Researcher: A phenylalanine on one of the target's helices sits amid the binder's hydrophobic side chains. The target is the polyhydroxyalkanoic acid system protein of an Acidobacteriota bacterium, possibly just one domain, and the binder is a 92-residue minibinder.

Target sequence: MRIAVPHNTTKTKAHQVVDRKAQQLLGQFGDKADDVEHDWRGDTLYFKGKARGMSVGGTLEVTDAAVVIDVKLPLLAKPFESRIRQTVERELESLFKTA

Starting binder: NEEEEELEEFQEEVENNEEFKNLIKKLMSSPEFDKFLDALMEDDKGPDPVINFLKKLGAPEDNAKIYYKVFKEAVEIFKELQAAFADPAEDQ

Predicted structure:
């Protein structure tokens, strides 16, 4: 599942915005998720976690113009991909629309 | 605790289950897929609409009941994700 959203700001600011949101989500899911890992490699965030037995992982790349997220969904989550896509796209647009 | 661990083990086995892989393909290609998702996510009519649809796609009833429980766990994660995005999105 791949989504690209323009951030309409600088790469440095977009990186900070993404990192802050990632830290916030980690704090909210910290007691509900296991094996949580996230790591910035340059402007690409690598992430993974397991919640209720469902493993999710992927990357988020901050480019000069956009944030590009690529999520690897397990087979069990594939039926929900359209709903997950709608949610993620909406939240990413909101995250930068008001920044 | 013990019940949660059993579901997690089943979820991992399901990822390699050929019957479930084929069921997912049939489900996602069904013209009634959106209705299935609505029934699963709203869950105000109980499990029967979801179970009956999975049986219609060829899943034996006992398997359809197990698949429903697994899908229900995925719905709970999705609802928790939506709530997390909603609360502190801009308060920074």
């Amino acid at each position: 599942m791949r989504i690209a959203v323009p951030h309409n700001t600088t790469k440095t600011k977009a990186h900070q915005v993404v990192d802050r949101k990632a830290q916030q989500l980690l704090g909210q899911f910290g007691d509900k998720a296991d094996d949580v890992e996230h790591d910035w490699r340059g402007d690409t965030l690598y992430f993974k976690g397991k919640a209720r037995g469902m493993s999710v992982g992927g990357t988020l790349e901050v480019t000069d113009a956009a944030v590009v997220i690529d999520v690897k969904l397990p087979l069990l989550a594939k039926p929900f991909e359209s709903r997950i896509r709608q949610t993620v796209e909406r939240e990413l647009e909101s995250l930068f629309k008001t920044a | 605790n013990e019940e949660e661990e059993e579901l997690e083990e089943f979820q991992e086995e399901v990822e390699n289950n050929e019957e479930f892989k084929n069921l997912i393909k049939k489900l996602m290609s069904s013209p009634e897929f959106d209705k299935f998702l609505d029934a699963l996510m709203e869950d105000d009519k109980g499990p029967d609409p979801v179970i009956n649809f999975l049986k219609k796609l060829g899943a034996p009833e006992d398997n359809a009941k197990i698949y429903y429980k697994v899908f229900k766990e995925a719905v709970e994660i999705f609802k928790e994700l939506q709530a997390a995005f909603a609360d502190p999105a801009e308060d920074q």

Modeller: Every structure and binding outcome here is computed, not measured. That phenylalanine is target Phe80, part of a hydrophobic patch with Leu75, Leu76 and Pro79. Target Arg52 and Arg83 offer positive charges nearby. The binder's fifth helix runs across the site toward target Phe29.

Researcher: Suppose I claim that Ile24Lys+Phe33Ala+Leu37Asn+Asp87Asn and the starting design are predicted to bind about equally. True or false?

Modeller: False; the variant is predicted to bind far worse, with no reliable placement on the target. In the starting design, binder Ile24, Phe33 and Leu37 cover target Leu75, Pro79 and Phe80, while Asp87 is peripheral. Charged, tiny and polar replacements probably strip that hydrophobic cover, though no single edit can be blamed.

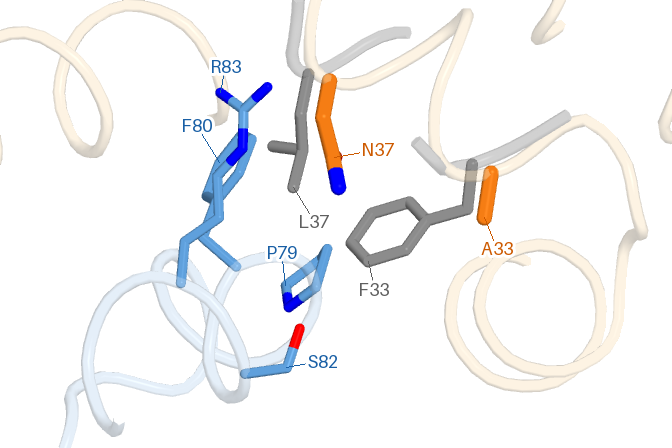
Binder Leu37Asn and Phe33Ala near target Pro79, Phe80 and Arg83, with old side chains gray, new ones orange and target residues blue. Dashes in these pictures mark polar contacts in a single prediction; the text counts only contacts that most of the models share.

Researcher: How does Glu8Arg+Leu27Gln+Phe33Arg+Glu76Tyr fare against the best design so far?

Modeller: About equally in the prediction, so the starting design stays. Binder Arg8 no longer sits against the like charge of target Asp34, but makes little contact. Gln27 still meets target Pro79, and Tyr76 still meets target Arg52. Arg33 loses Pro79 while binder Leu37 picks it up, so Phe33 appears replaceable here.

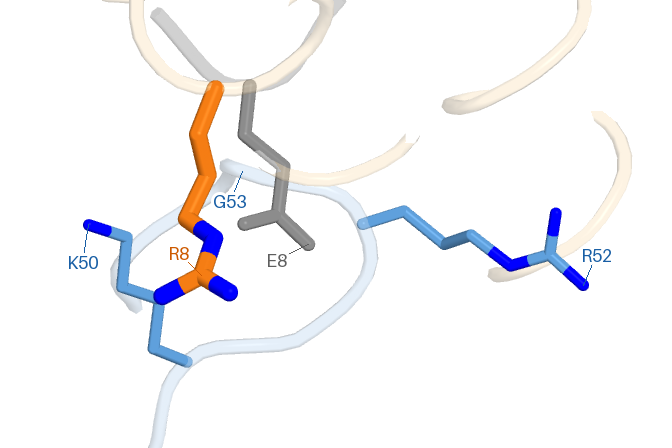
Binder Glu8Arg beside target Lys50, Arg52 and Gly53.

Researcher: With Glu15Gly+Phe78Ile+Phe85Ala+Ala89Ser, would predicted binding suffer?

Modeller: No, it would hold steady, and nothing is carried forward. Binder Gly15 gives up hydrogen bonds to the backbone of target Leu75 and Leu76. Ala85 loses target Leu25 and Thr87 but hydrogen-bonds to Lys21 through its backbone, and position 89 stays clear. Ile78 trades target Arg83 and Thr87 for Phe80, which may offset the losses.

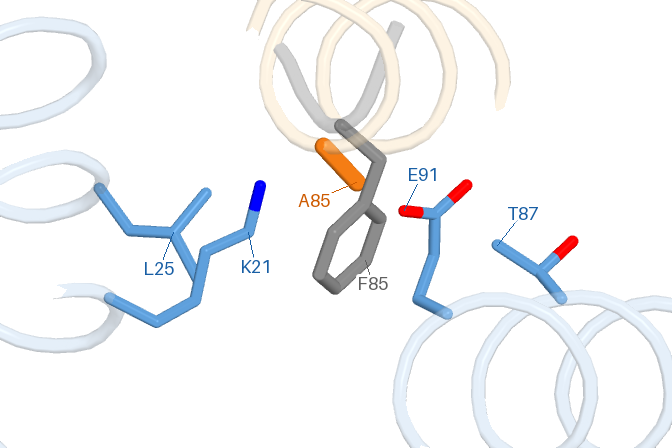
Binder Phe85Ala among target Lys21, Leu25, Thr87 and Glu91.

Researcher: True or false: Ile77Leu+Phe78Val is expected to match the best design so far.

Modeller: False; predicted binding improves, and both edits are kept. In the fifth helix, Leu77 retains target Met54 but leaves Ala51 and Arg52. Val78 rests against target Phe80 and Ile84, where the ring had reached Arg83, Ile84 and Thr87. Binder Met41 now reaches Phe80, and binder Gln82 hydrogen-bonds to Thr87. The smaller side chain plausibly lets its neighbours settle in, although Leu77 may share the credit.

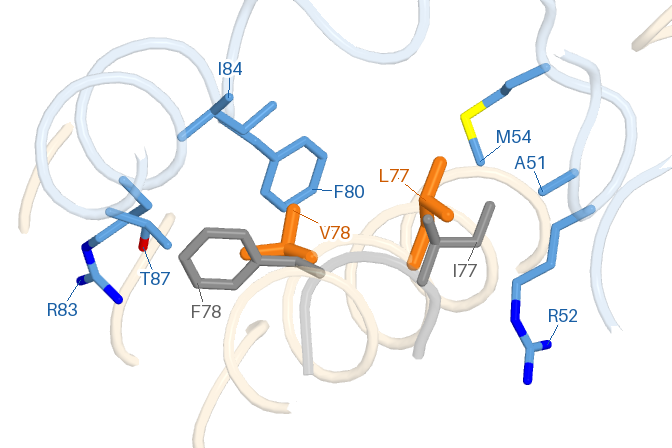
Binder Phe78Val and Ile77Leu with target Arg52, Met54, Phe80 and Ile84.

Researcher: How does Phe20Met+Val70Asn+Phe71Ile+Ala84Gly compare?

Modeller: It fares worse in the prediction. Binder Met20 loses target Leu75 and Leu76, and Ile71 keeps only Phe80, letting go of Leu76 and Pro79. Asn70 puts a polar amide against Leu76, and Gly84 loses target Phe29. Binder Val14 moves onto the leucines, but apparently cannot make up for the thinner hydrophobic cover.

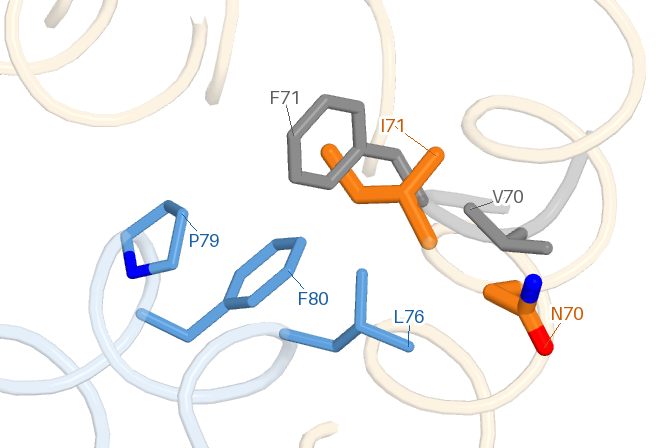
Binder Phe71Ile and Val70Asn facing target Leu76, Pro79 and Phe80.

Researcher: Would Glu15Ile+Leu37His+Ala74Phe+Glu80Arg cost any predicted binding?

Modeller: Yes, it would suffer, and the binder shifts. Ile15 loses the hydrogen bond to target Leu75, while His37 gains one to target Arg83. Phe74 reaches beyond target Met54 and Phe80 to Leu76 and Ala77, and its bulk may drive the shift. Arg80 replaces a salt bridge to target Arg52 with likely repulsion from target Lys32.

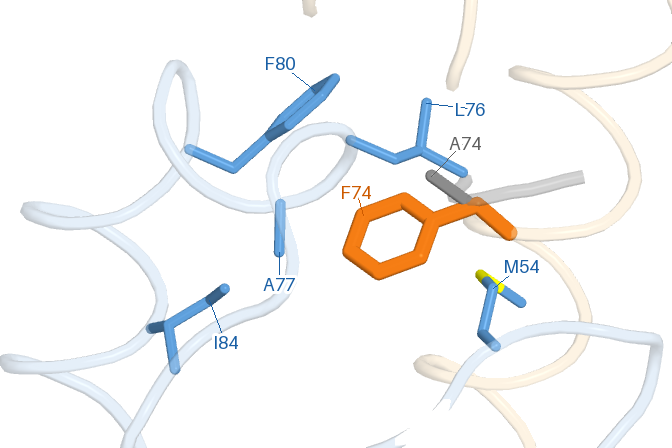
Binder Ala74Phe amid target Met54, Leu76, Ala77 and Phe80.

Researcher: My claim is that Met28Tyr+Glu73Ser+Glu80Ala+Phe85His leaves predicted binding about level. Is that true?

Modeller: No, it is predicted to be far worse, and the complex is too uncertain to read new contacts from. Binder Glu73 and Glu80 both formed salt bridges with target Arg52, so removing them together is a reasonable suspect. The edits also alter Met28, which lay against target Lys78 and Pro79, and Phe85, which lay against target Leu25.

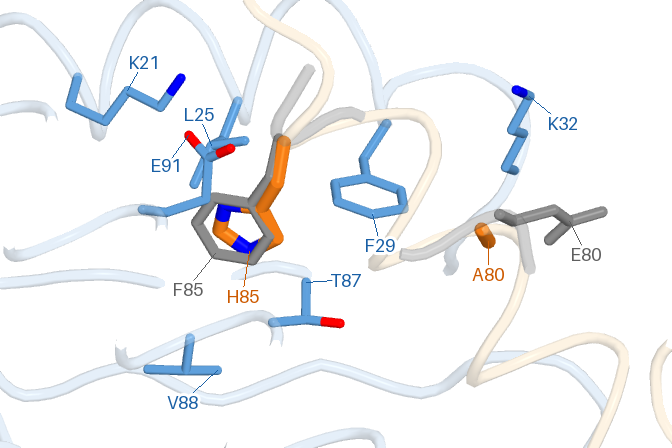
Binder Phe85His and Glu80Ala near target Lys21, Leu25, Phe29 and Lys32.

Researcher: What is the verdict on Met41Gln+Glu73Tyr against the best design so far?

Modeller: Weaker predicted binding. Binder Gln41 exchanges hydrophobic contact with target Phe80 for a hydrogen bond to Arg83. Uncharged Tyr73 only grazes target Arg52 and Met54, so its salt bridge is gone. Binder Glu15 also loses target Leu75. The new hydrogen bond seems a poor trade.

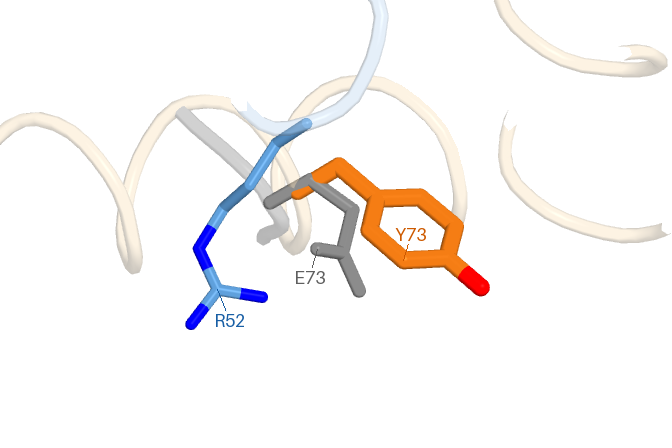
Binder Glu73Tyr next to target Arg52.

Researcher: If we take Gln11Phe+Asp38Gln+Phe71Lys+Glu76Gln, does predicted binding suffer?

Modeller: Yes, severely, and no trustworthy arrangement emerges. Binder Gln11 had hydrogen-bonded to the backbone of target Arg52, Glu76 had touched that arginine, and Asp38 had paired with target Arg83. Phe71 had covered target Leu76, Pro79 and Phe80. Burying a lysine there would be costly, though its effect is not isolated.

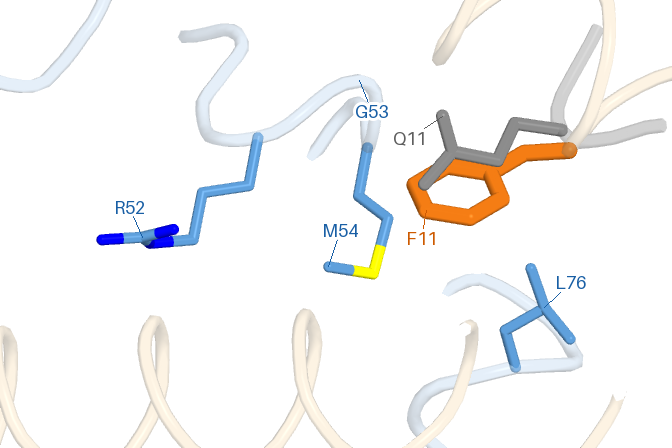
Binder Gln11Phe by target Arg52, Gly53, Met54 and Leu76.

Researcher: Leu7Thr+Glu76Lys+Leu81Phe+Phe85Met should tie with the best design so far in the prediction. True or false?

Modeller: False; it is predicted to bind better, and all these edits carry forward. Binder Leu81 only brushed the target, whereas Phe81 sits against target Phe29 and Val88. Flexible Met85 keeps target Leu25, Thr87 and Glu91, and makes a backbone hydrogen bond to Lys21. Better filling at this end of the fifth helix is the likely gain. Thr7 stays off the interface, and Lys76 puts a like charge by target Arg52, so it may merely be tolerated.

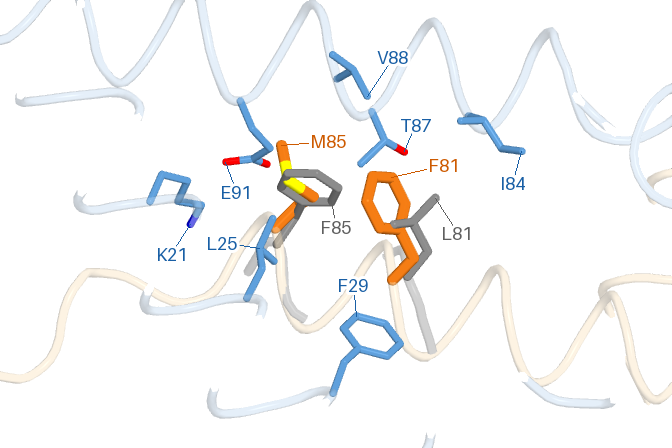
Binder Phe85Met and Leu81Phe with target Lys21, Leu25, Phe29 and Val88.

Researcher: Briefly, how does Gln11Leu+Ala84Tyr do?

Modeller: Worse than the best design so far, by prediction. Binder Leu11 cannot keep the hydrogen bond to target Arg52's backbone and only skims Leu76. Tyr84 spreads over target Gln28, Phe29 and Lys32, but loses alanine's backbone hydrogen bond to Gln24. Binder Glu80 also leaves Phe29, so the ring may be crowding its neighbours.

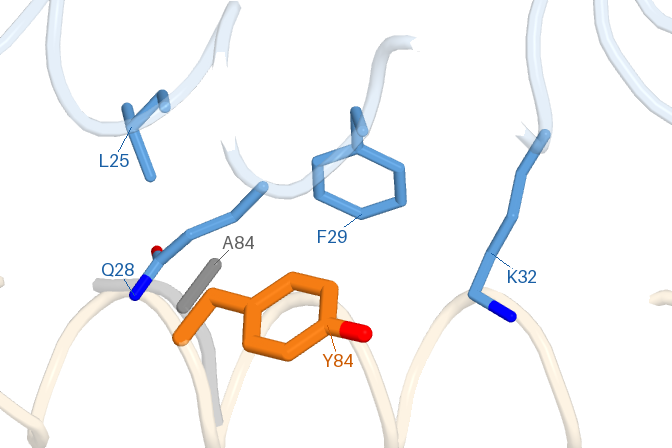
Binder Ala84Tyr against target Gln28, Phe29 and Lys32.

Researcher: Would Gln11Thr+Glu90Ile hurt predicted binding?

Modeller: No, it would improve, and this becomes the best design so far. Binder Thr11 also gives up the hydrogen bond to target Arg52, so that bond looks dispensable. It fits against target Gly53 and Leu76, and binder Glu8 gains Gly53 too. A compact side chain may suit this loop better than leucine or phenylalanine. Position 90 has no lasting target contact before or after, but an indirect contribution remains possible.

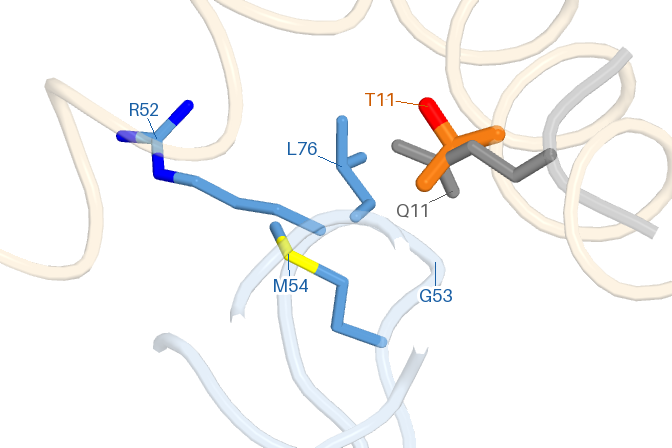
Binder Gln11Thr beside target Arg52, Gly53 and Leu76.

Researcher: True or false: Glu8Ala+Glu15Ser+Met41Phe+Leu77Val is modelled to bind about as well as that design.

Modeller: False; it is modelled to bind worse. Binder Ala8 loses target Gly53, as does Thr11, and Ser15 loses target Pro74 and Leu75. Phe41 adds target Arg83 to its Phe80 contact, and Val77 adds target Arg52 to Ala51 and Met54. A looser first helix may outweigh those additions.

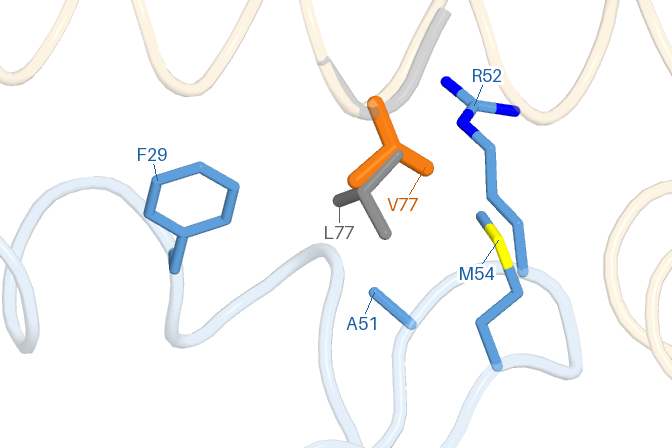
Binder Leu77Val near target Ala51, Arg52 and Met54.

Researcher: Could you sum up how Leu27Arg+Val75Ala+Val78Gly+Glu80Gln fares?

Modeller: Far worse in the prediction. Binder Gly78 loses target Phe80 and Ile84, Ala75 hardly reaches Phe80, and binder Leu40 and Met41 lose it too. Gln80 still touches target Phe29 and Lys32 but has no salt bridge to Arg52. Arg27 drops a faint contact with target Pro79. The hollowed-out seat for Phe80 probably matters, and glycine can also destabilize a helix.

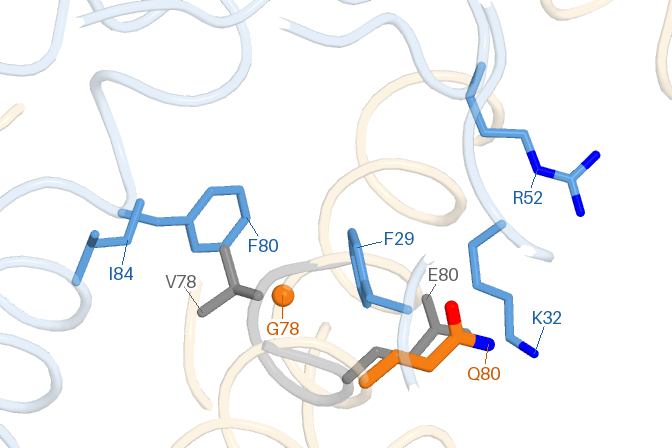
Binder Glu80Gln and Val78Gly with target Lys32, Arg52, Phe80 and Ile84.

Researcher: And with Val75Gly+Val78Tyr, would predicted binding drop?

Modeller: Yes, it would. Binder Tyr78 keeps target Phe80 and Ile84 and adds hydrogen bonds to Thr87 and the backbone of Arg83. But Gly75 almost loses Phe80, and binder Phe71 loses it entirely. The glycine, the bulky ring or both may disturb the fit around Phe80.

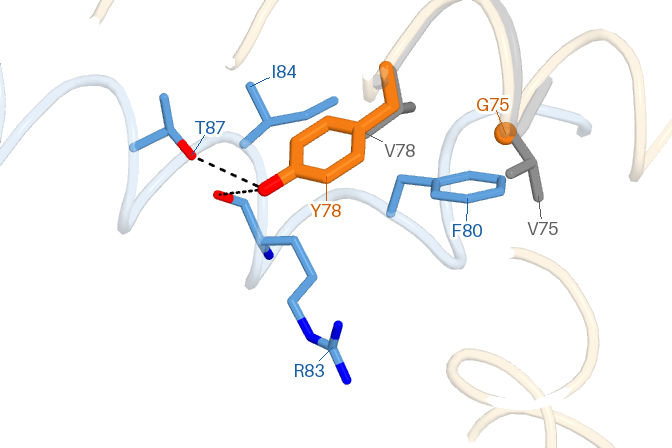
Binder Val78Tyr and Val75Gly facing target Phe80, Arg83, Ile84 and Thr87.

Researcher: I claim Glu8Ile+Leu37Asn and the best design so far have similar predicted binding. Does that hold?

Modeller: No, the variant is predicted to be weaker. Binder Ile8 keeps target Arg52 but loses Gly53. Asn37, in the third helix, still touches target Phe80 and hydrogen-bonds to Arg83 and the backbone of Pro79. Every variant with a polar residue at 37 fares worse, which suggests leucine's hydrophobic surface is worth more, although other edits always come along.

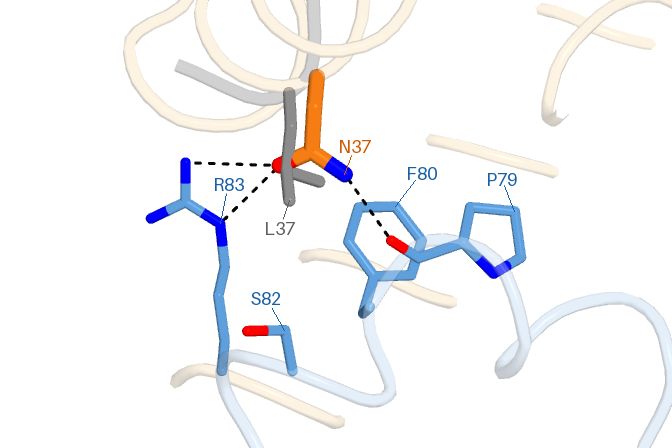
Binder Leu37Asn by target Pro79, Phe80 and Arg83.

Researcher: How does Glu4Arg+Glu15Asp+Met41Gln+Ala86Leu measure up?

Modeller: Predicted binding is worse. Binder position 4 stays clear of the target, and 86 still only grazes target Glu91. Shorter Asp15 keeps target Pro74 and the hydrogen bond to Leu75's backbone, with less contact on that leucine. Gln41 again abandons target Phe80, a plausible cause. Binder Ala84 also loses target Lys21 and Gln28, which the edited contacts do not explain.

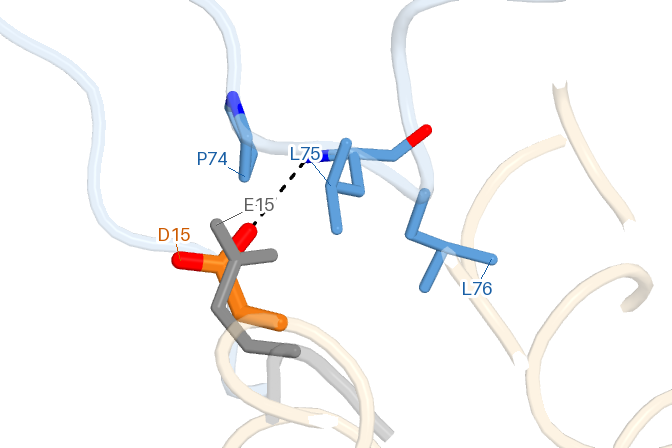
Binder Glu15Asp alongside target Pro74, Leu75 and Leu76.

Researcher: Which design is best overall?

Modeller: The one carrying Leu7Thr+Gln11Thr+Glu76Lys+Ile77Leu+Phe78Val+Leu81Phe+Phe85Met+Glu90Ile. It is predicted to bind far better than the start, with a confidently modelled interface.

Final binder: NEEEEETEEFTEEVENNEEFKNLIKKLMSSPEFDKFLDALMEDDKGPDPVINFLKKLGAPEDNAKIYYKVFKEAVKLVKEFQAAMADPAIDQ

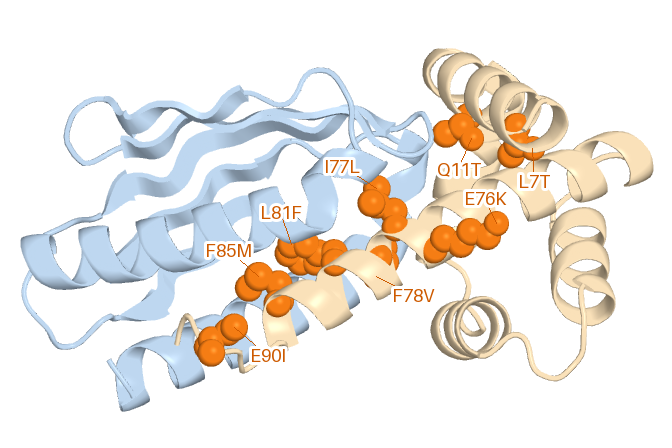
The whole final complex, with the target pale blue, the binder pale orange and side chains that differ from the start as orange spheres.

Researcher: So what does this target want from a binder?

Modeller: The predictions favor a close hydrophobic fit around target Phe80, from binder Leu37, Leu40, Met41, Phe71 and Val75, with small Ala74 and a modest branched residue at 78. Binder Phe20, Ile24, Met28 and Val70 extend that cover over target Leu75, Leu76 and Pro79, and Leu77 meets target Met54.

They also favor acids at binder 73 and 80 for target Arg52, while Asp38 pairs with target Arg83. Toward target Phe29 and Leu25, the preferred combination is aromatic Phe81, small Ala84 and flexible Met85. Compact Thr11 suits the loop at target Gly53.

Since edits come in groups, these preferences are inferences. The predictions argue against polar or charged residues around target Phe80, even when they add hydrogen bonds, against glycine at binder 75 or 78, against large rings at 74 or 84, and against removing the acids that pair with target Arg52.